# Nanobody substitutions at the surface of CcmA

The target, cell shape determination protein CcmA from Bacillota (possibly one domain of it): MSVRTITEDTVIDNICYDDLIVTSGANVTLKGTLYGNVDVKDNSHFQLNGIMRGNLFVSGSATAEITGSIFADEILDSGRLTIYGLVTSKSGPYHANMRPGAYVNMILH

The starting nanobody (VHH): QVQLQESGGGLVQPGGSLRLSCAASGSLAKYLLVGWYRQPPGKQREWVATINVVGKLNYADSVKGRFAISRDNAKNTVYLQMNDLKPEDTAVYYCNAMNLDDESWGQGTQVTVSS

Predicted structure:
Amino acid sequence: MSVRTITEDTVIDNICYDDLIVTSGANVTLKGTLYGNVDVKDNSHFQLNGIMRGNLFVSGSATAEITGSIFADEILDSGRLTIYGLVTSKSGPYHANMRPGAYVNMILH
Amino acid sequence: QVQLQESGGGLVQPGGSLRLSCAASGSLAKYLLVGWYRQPPGKQREWVATINVVGKLNYADSVKGRFAISRDNAKNTVYLQMNDLKPEDTAVYYCNAMNLDDESWGQGTQVTVSS
Repeated sequence: MSVRTITEDTVIDNICYDDLIVTSGANVTLKGTLYGNVDVKDNSHFQLNGIMRGNLFVSGSATAEITGSIFADEILDSGRLTIYGLVTSKSGPYHANMRPGAYVNMILH
Repeated sequence: QVQLQESGGGLVQPGGSLRLSCAASGSLAKYLLVGWYRQPPGKQREWVATINVVGKLNYADSVKGRFAISRDNAKNTVYLQMNDLKPEDTAVYYCNAMNLDDESWGQGTQVTVSS
């Protein structure tokens, strides 16, 4: 497992085991499956159409949209997070825009 | 953690149909997302279709309109109906079930689409 810093528009359509840092205004679309964390910052956008197993951090200048599925311990949404799909977590999201059809389940221990 | 076992693979001519089954050793009802993946020869495993806990279906673009996923929680089984099969659908097909703390994969079933 490694950290991959993404500074250009990128599509990921395979099974990926990296932690991602999405920065420098990049638009990243995940169509595949990610086993790792995603940190979205610096006016960047993260589009999750696939499946993510890891934590999601959306900084104040960043945005994310979830049409697929997240299984997280923690989601921190200081920026704008929009949810159409399935989100399950132990903590967060806190300020997400939930759209019709979204399923959000936060499981506290 | 449930154990998953796929069946229903085989050899089929282009344009044909197959129905894959994935039997679980326990309750599938508690899994929030179940689905199918495939690994074509010489390629990485790729997503095919999922069905979530509220019944929302999602499909890869390459199979949309030809494949249909369903689940039967009473039988602890998830299905993939594959119609209008093409040579590029040749792959090992894997069943997957996901929850927050739990994930299970099947062993796979071979589908070969060939004249």

Residues are numbered sequentially along each chain, not by an antibody scheme. All structures and binding changes here were predicted by a computational model, not observed.

The site combined target strands, carrying Tyr35, Ile51, Arg53, Phe71 and Thr88, with loops carrying Asn14, Ile15 and Tyr103. The binder's Leu32 and Leu33 (CDR1) and Met98 and Leu100 (CDR3) clustered around target Phe71. CDR3 also hydrogen-bonded to target Arg53, while CDR2 and the framework reached the loops.

Every substitution was in the binder. Each variant was built from, and compared with, the best design so far, called the parent.

## CDR3 and the surface around target Phe71

The predicted effect of Lys56Leu with Asn99Asp on binding was detrimental. In CDR2, Lys56 had hydrogen-bonded to the backbone of target Tyr84, which a leucine side chain cannot do. Asp99 in CDR3 kept its backbone bond to target Arg53, though Leu100 lost target Ala72. The missing lysine bond was one plausible cost.

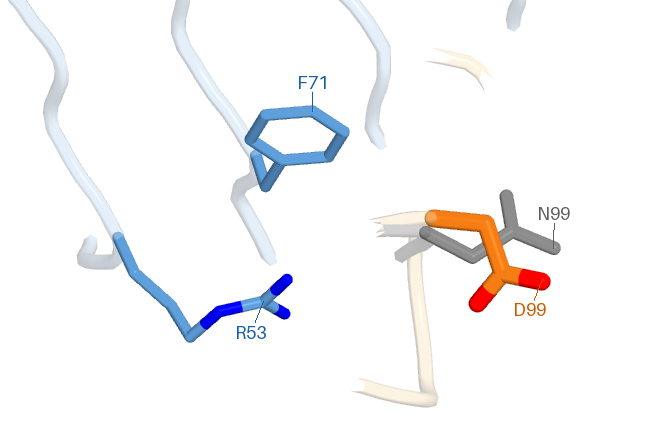
Asn99Asp near target Arg53 and Phe71, with the old side chain gray, the new one orange and target residues blue. These views use one predicted model apiece and draw its polar contacts as dashes; the text counts only contacts that most of the models share.

The binder bearing Asn58Ser and Met98Tyr was predicted to engage the target far less tightly than the parent. No reliable pose emerged. Asn58 in CDR2 had only grazed target Thr67, whereas Met98 had packed against target Ile51 and Phe71. A rigid tyrosine may not have fitted where flexible methionine did, although the serine could also have contributed.

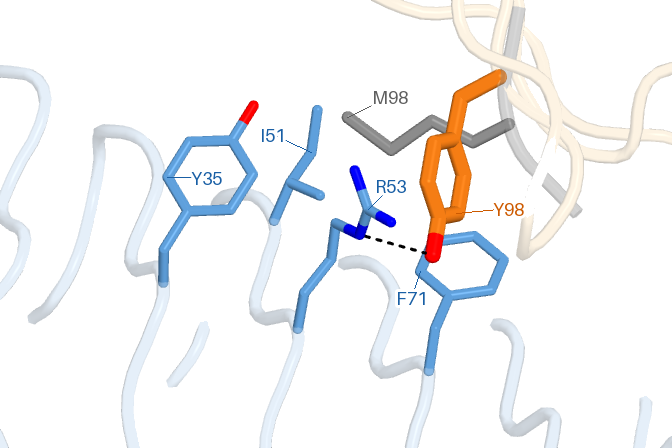
Met98Tyr near target Tyr35, Ile51, Arg53 and Phe71.

Leu32Val, Leu33Met and Asp101Leu together gave what was likely a poorer binder, with no dependable placement on the target. Both leucines had packed on target Phe71, and Asp101 had formed a salt bridge with target Lys90, despite lying near the like-charged target Asp73. Packing and charge changed at once, so the cause stayed open.

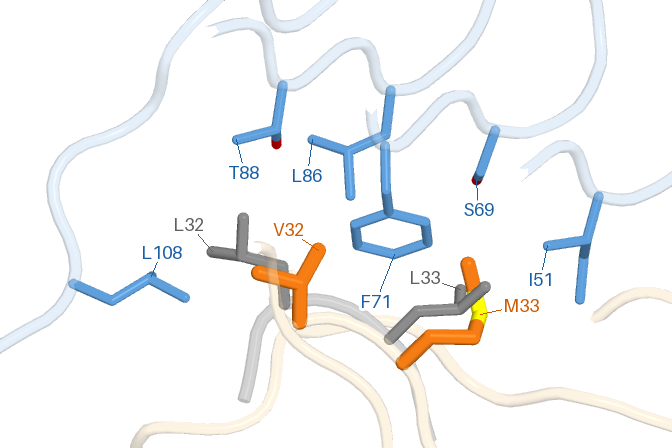
Leu32Val and Leu33Met near target Ile51, Phe71, Leu86 and Thr88.

For binding, Leu32Ile with Leu100Pro was predicted to be beneficial. Ile32 kept target Phe71 and exchanged Thr88 for the more hydrophobic Leu86. Pro100 covered less of the target than leucine had, but retained Phe71, Thr88 and the backbone bond to Arg53. Elsewhere, binder Arg45 gained a backbone bond with target Ile15, and binder Asn52 packed on target Leu86. Proline restricts the backbone and may have held CDR3 in a useful shape, though neither substitution was tested alone. This variant became the parent.

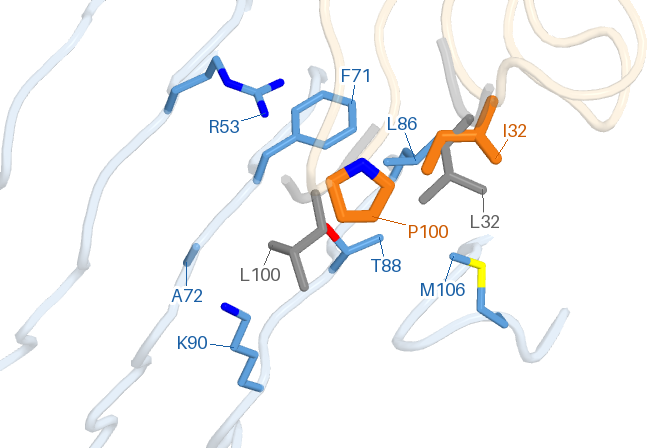
Leu100Pro and Leu32Ile near target Arg53, Phe71, Leu86 and Thr88.

## The CDR loops, from target Tyr103 to Arg53

The computed effect of Val54Arg with Asp102Asn was strongly detrimental. Val54 in CDR2 had packed on target Tyr103, and Asp102 in CDR3 had lain at the fringe of target Arg53. A long, charged residue at a packing position or the loss of an acid near arginine could have hurt, but there was no trustworthy pose to check.

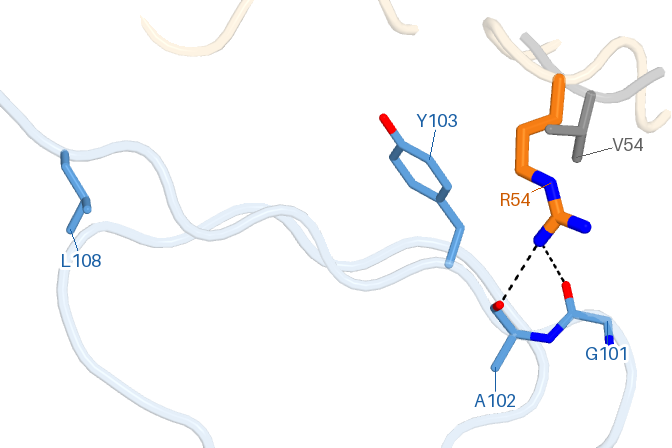
Val54Arg near target Gly101, Ala102, Tyr103 and Leu108.

With Ile32Ala, Lys56Thr and Asp102Glu, the binder was expected to hold the target less tightly than the parent. The short Ala32 reached target Phe71 but not Leu86, Thr56 lost the bond to target Tyr84, and Glu102 still only brushed target Arg53. The binder's Arg45 backbone bond and the salt bridge from its Glu103 to target Arg53 also disappeared, suggesting a general loosening.

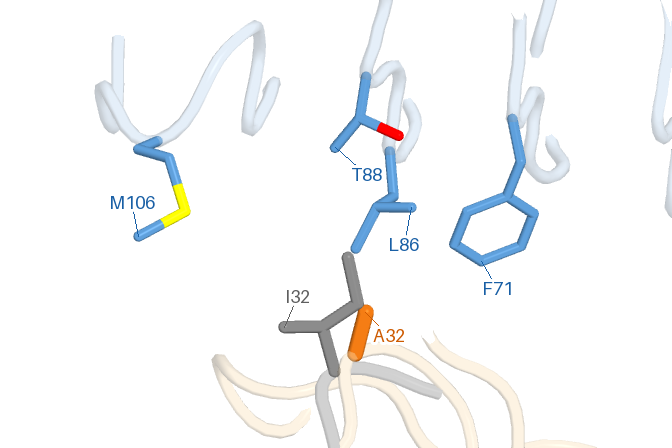
Ile32Ala near target Phe71, Leu86, Thr88 and Met106.

Leu33Ile, Asn99Gly and Pro100Asp made a likely much poorer binder, which the model could not place with confidence. Leu33 had packed on target Ile51 and Phe71, while Asn99 and Pro100 had made backbone bonds to target Arg53. Glycine followed by aspartate probably loosened that stretch, and it put a charge where proline had met the target's Phe71 ring.

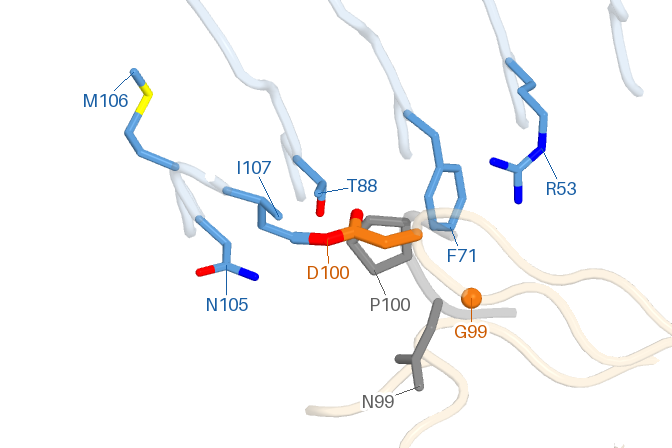
Pro100Asp and Asn99Gly near target Arg53, Phe71 and Thr88.

Ile32Leu with Asn58Leu was harmful to predicted binding. Leu32 kept target Phe71 but traded Leu86 for Tyr103. Like the asparagine before it, Leu58 only skimmed the target around Thr67 and Gly68, now also Asn49, so its hydrophobic surface probably earned little in this pose.

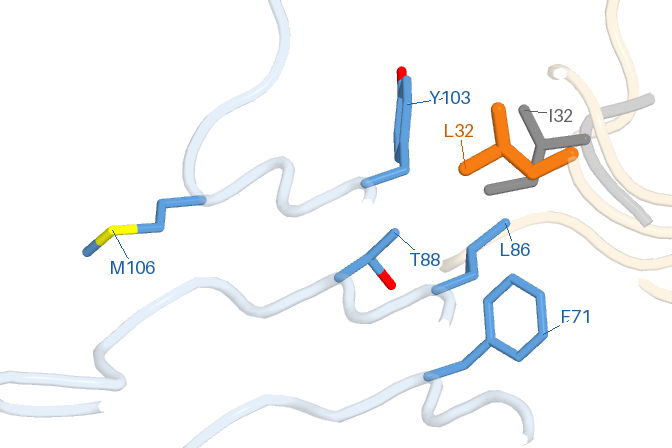
Ile32Leu near target Phe71, Leu86 and Tyr103.

The modelled effect of Ile32Leu with Lys56Leu was detrimental. Leu32 made the same trade, Leu56 replaced the bond to target Tyr84 with glancing contact, and framework Gln44 stopped packing on target Asn14. These last two variants suggested that isoleucine suited position 32 better in this parent, though each carried a second change.

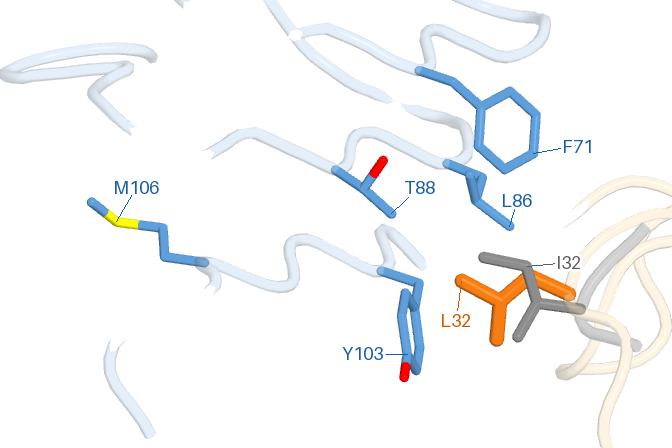
Ile32Leu among target Phe71, Leu86, Thr88, Tyr103 and Met106.

The binder carrying Ile32Val, Leu33Phe and Asp102Glu was predicted to bind far less tightly than the parent. It had no convincing pose. Valine shortened the side chain that had reached target Phe71 and Leu86, while phenylalanine may have crowded the space by target Ile51 and Phe71. Asp102 had made only marginal contact.

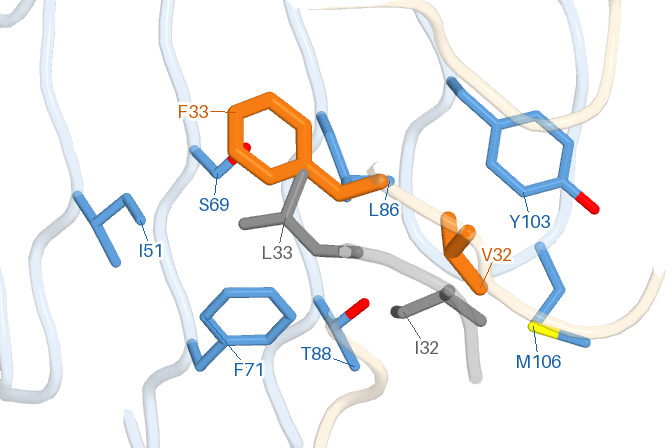
Leu33Phe and Ile32Val near target Ile51, Ser69, Phe71 and Leu86.

Thr50Lys and Asn58Ser, both in CDR2, yielded a likely much poorer binder. Again no pose was reliable. The original residues had only grazed target Ile51, Thr67 and Gly68, so lost contacts explained little. A long, charged lysine beside the hydrophobic target Ile51 may have been hard to accommodate.

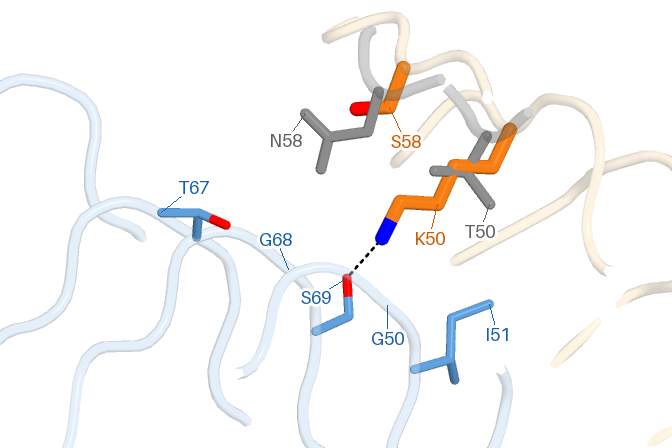
Thr50Lys and Asn58Ser near target Ile51, Thr67 and Gly68.

For binding, Lys56Leu with Glu103Ile was computed to be very harmful, leaving the pose uncertain. Glu103 in CDR3 had hydrogen-bonded to and packed on target Tyr35 and formed a salt bridge with target Arg53. Isoleucine can make neither polar interaction. Lys56Leu had appeared in milder setbacks, which pointed toward the glutamate without isolating it.

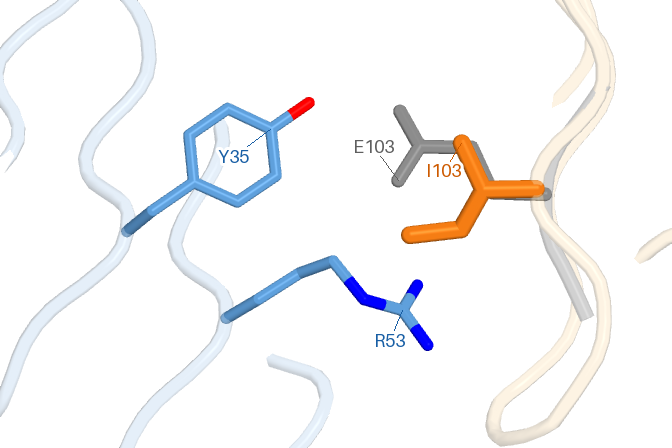
Glu103Ile near target Tyr35 and Arg53, with the variant laid onto the parent's pose.

## CDR1 and its neighbors along the target strands

The predicted effect of Leu33Pro, Val54Gly and Asn58Leu was strongly favorable. The pose shifted. Pro33 kept the packing on target Ile51 and Phe71, Gly54 gave up target Tyr103, and Leu58 now packed on target Asn49. In the framework, Tyr37 gained target Ile15 and Trp47 gained target Asp13 and Asn14, while Gln44 lost its bond to that asparagine. Binder Ile32 came away from the target.

The compact proline and glycine may have let the binder settle differently. Leu58 had been part of a setback earlier, so any benefit from it probably depended on the new pose. All three were carried into the new parent.

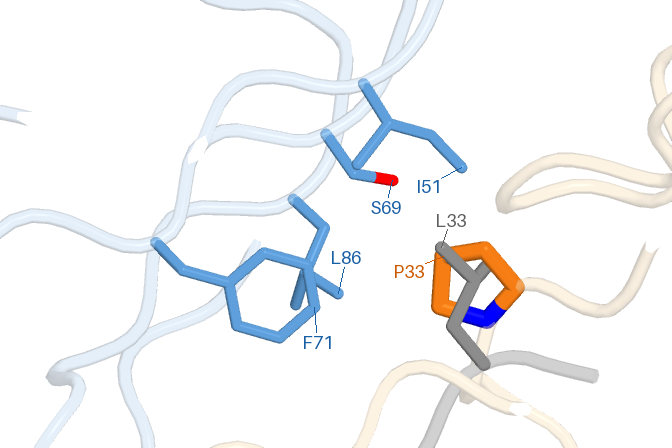
Leu33Pro near target Ile51, Ser69, Phe71 and Leu86.

The binder bearing Pro33Ser and Asn99Trp was expected to engage the target far less tightly than the parent. It could not be placed reliably. Serine put a small polar group where proline had packed on target Ile51 and Phe71, and tryptophan's bulk may have disturbed the backbone bond from position 99 to target Arg53.

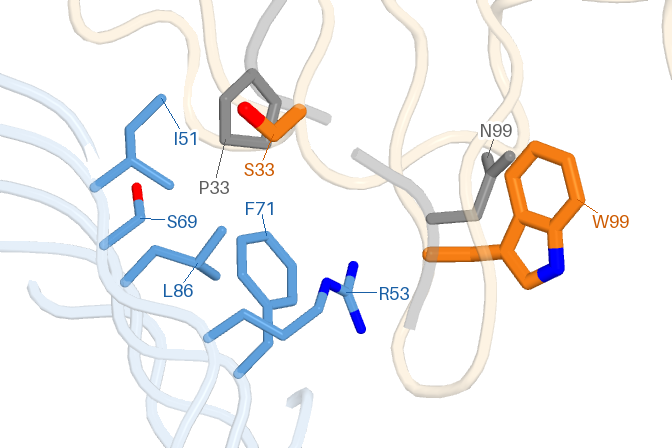
Pro33Ser and Asn99Trp near target Ile51, Arg53 and Phe71.

Ile32Leu with Val34Ala, both in CDR1, gave what was likely a better binder. Leu32 packed on target Phe71, which isoleucine had stopped reaching after the shift. Position 34 made no lasting target contact before or after, so any effect there was presumably indirect. Pro33 also gained target Ser69, and Glu103 regained its salt bridge with target Arg53. Ile32Leu had accompanied two earlier losses, so the preferred shape at 32 appeared to depend on its surroundings. This variant became the parent.

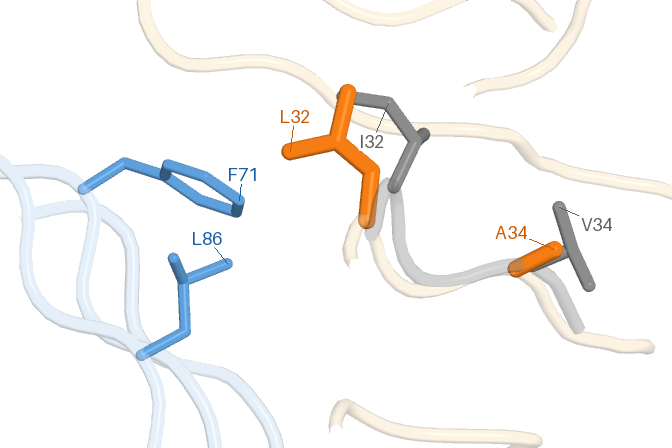
Ile32Leu and Val34Ala, with target Phe71 and Leu86.

## CDR2 and the edges of the site

Leu58His, Tyr59Trp and Pro100Asp were together very harmful to predicted binding. His58 added a hydrogen bond to the backbone of target Asn49, but its neighbor Trp59 lost the backbone bond to target Lys31. Asp100 still bonded to target Arg53 and now to Thr88, yet stopped packing on Phe71. Binder Tyr31 also left target Tyr103. The new polar contacts apparently did not repay these losses.

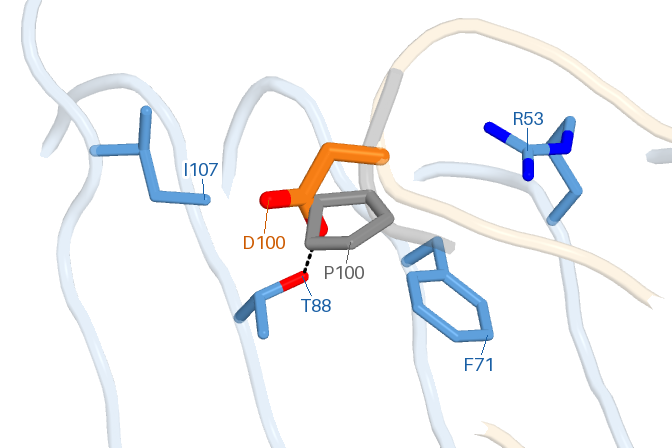
Pro100Asp near target Arg53, Phe71, Thr88 and Ile107.

The computed effect of Asn52His with Tyr59Asn was neutral. His52 kept the hydrogen bonds to target Asn49 and Ser69, replaced the one to Gly50 with packing, and reached Ile51. Asn59 lost the backbone bond to target Lys31. Binder Tyr31 and Asp61 gained packing on the target while Met98 lost some. The changes seemed to cancel, and the parent was kept.

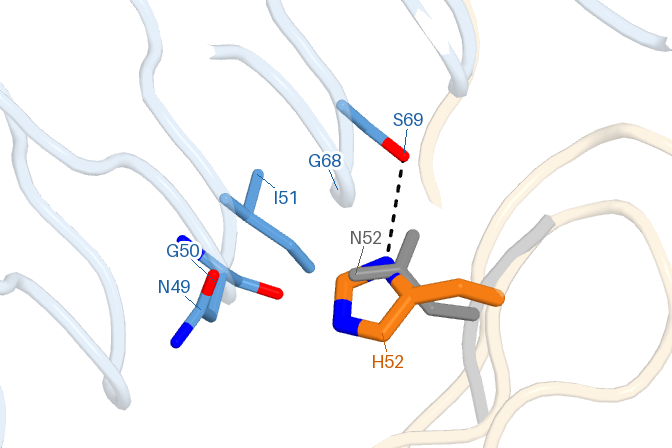
Asn52His near target Asn49, Gly50, Ile51, Gly68 and Ser69.

With Tyr31Ile and Asp102Leu, the binder was predicted to engage the target less tightly than the parent. Tyr31 in CDR1 had packed on target Leu86 and Tyr103, and the shorter isoleucine held neither. Leu102 kept the backbone bond to target Arg53 but removed a negative charge near it. New packing by binder Leu32 and Val53 evidently did not compensate.

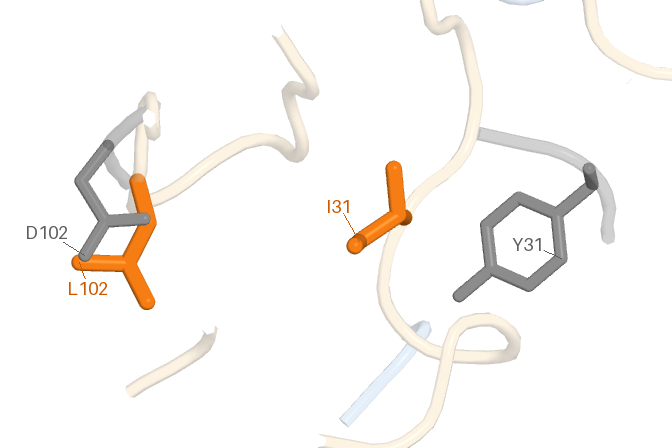
Tyr31Ile and Asp102Leu, with the parent laid onto the new pose and no target residue close enough to be drawn.

Tyr31Trp, Pro100Leu and Asp102Ser produced a likely poorer binder. Trp31 also lost target Leu86 and Tyr103, so an aromatic ring alone seemed insufficient. Leu100 packed on target Thr88 and Ile107 but left Phe71. The backbone bonds from positions 100 and 102 to target Arg53 went, as did the Glu103 salt bridge, consistent with proline helping to organize CDR3.

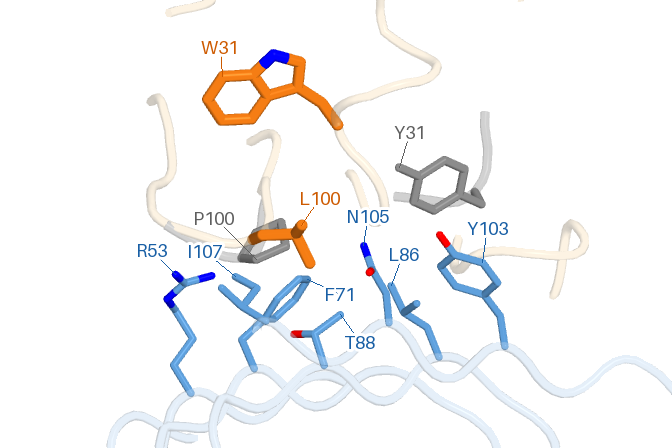
Pro100Leu and Tyr31Trp near target Arg53, Phe71, Leu86, Thr88 and Tyr103.

## The whole interface

The best design was the Ile32Leu and Val34Ala variant: QVQLQESGGGLVQPGGSLRLSCAASGSLAKYLPAGWYRQPPGKQREWVATINVGGKLLYADSVKGRFAISRDNAKNTVYLQMNDLKPEDTAVYYCNAMNPDDESWGQGTQVTVSS

It differed from the start by Leu33Pro, Val34Ala, Val54Gly, Asn58Leu and Leu100Pro, with position 32 back at leucine. It was predicted to bind far better than the start, with a confidently modelled interface.

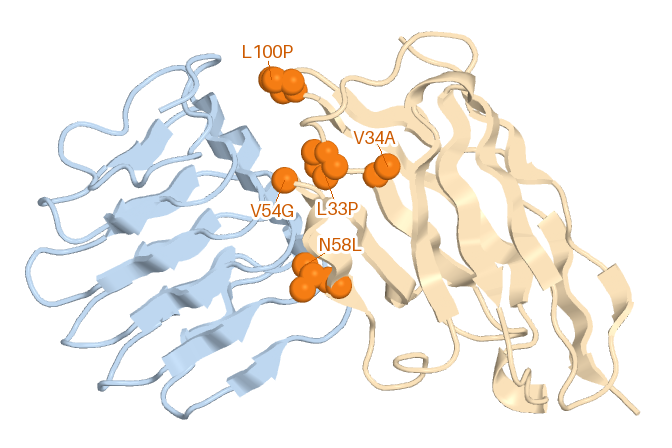
The final complex, with the target pale blue, the binder pale orange and side chains that differ from the start as orange spheres.

Substitutions always came in groups, so preferences at single positions remained inferences. The predictions favored hydrophobic packing around target Ile51 and Phe71, supplied by Leu32, Pro33, Met98 and Pro100, with Tyr31 covering target Leu86 and Tyr103. At target Arg53 they favored backbone bonds from binder positions 99, 100 and 102, plus the acidic Glu103, which also bonded to target Tyr35.

Around that core, the favored design had the polar Asn52 bonding to target Asn49, Gly50 and Ser69, with histidine apparently tolerated. It had a small Gly54, and Leu58 packed on target Asn49. Framework Tyr37 and Trp47 lay on the target's Asp13 to Ile15 loop, and Asp61 formed a salt bridge with target Lys31.

The predictions disfavored variants with large aromatics at 33, 98 or 99, serine at 33 or 58, aspartate at 100, or long positive side chains at 50 or 54. They also disfavored those that replaced Tyr31, Lys56, Asp102 or Glu103, although Lys56 was only varied before the pose shifted.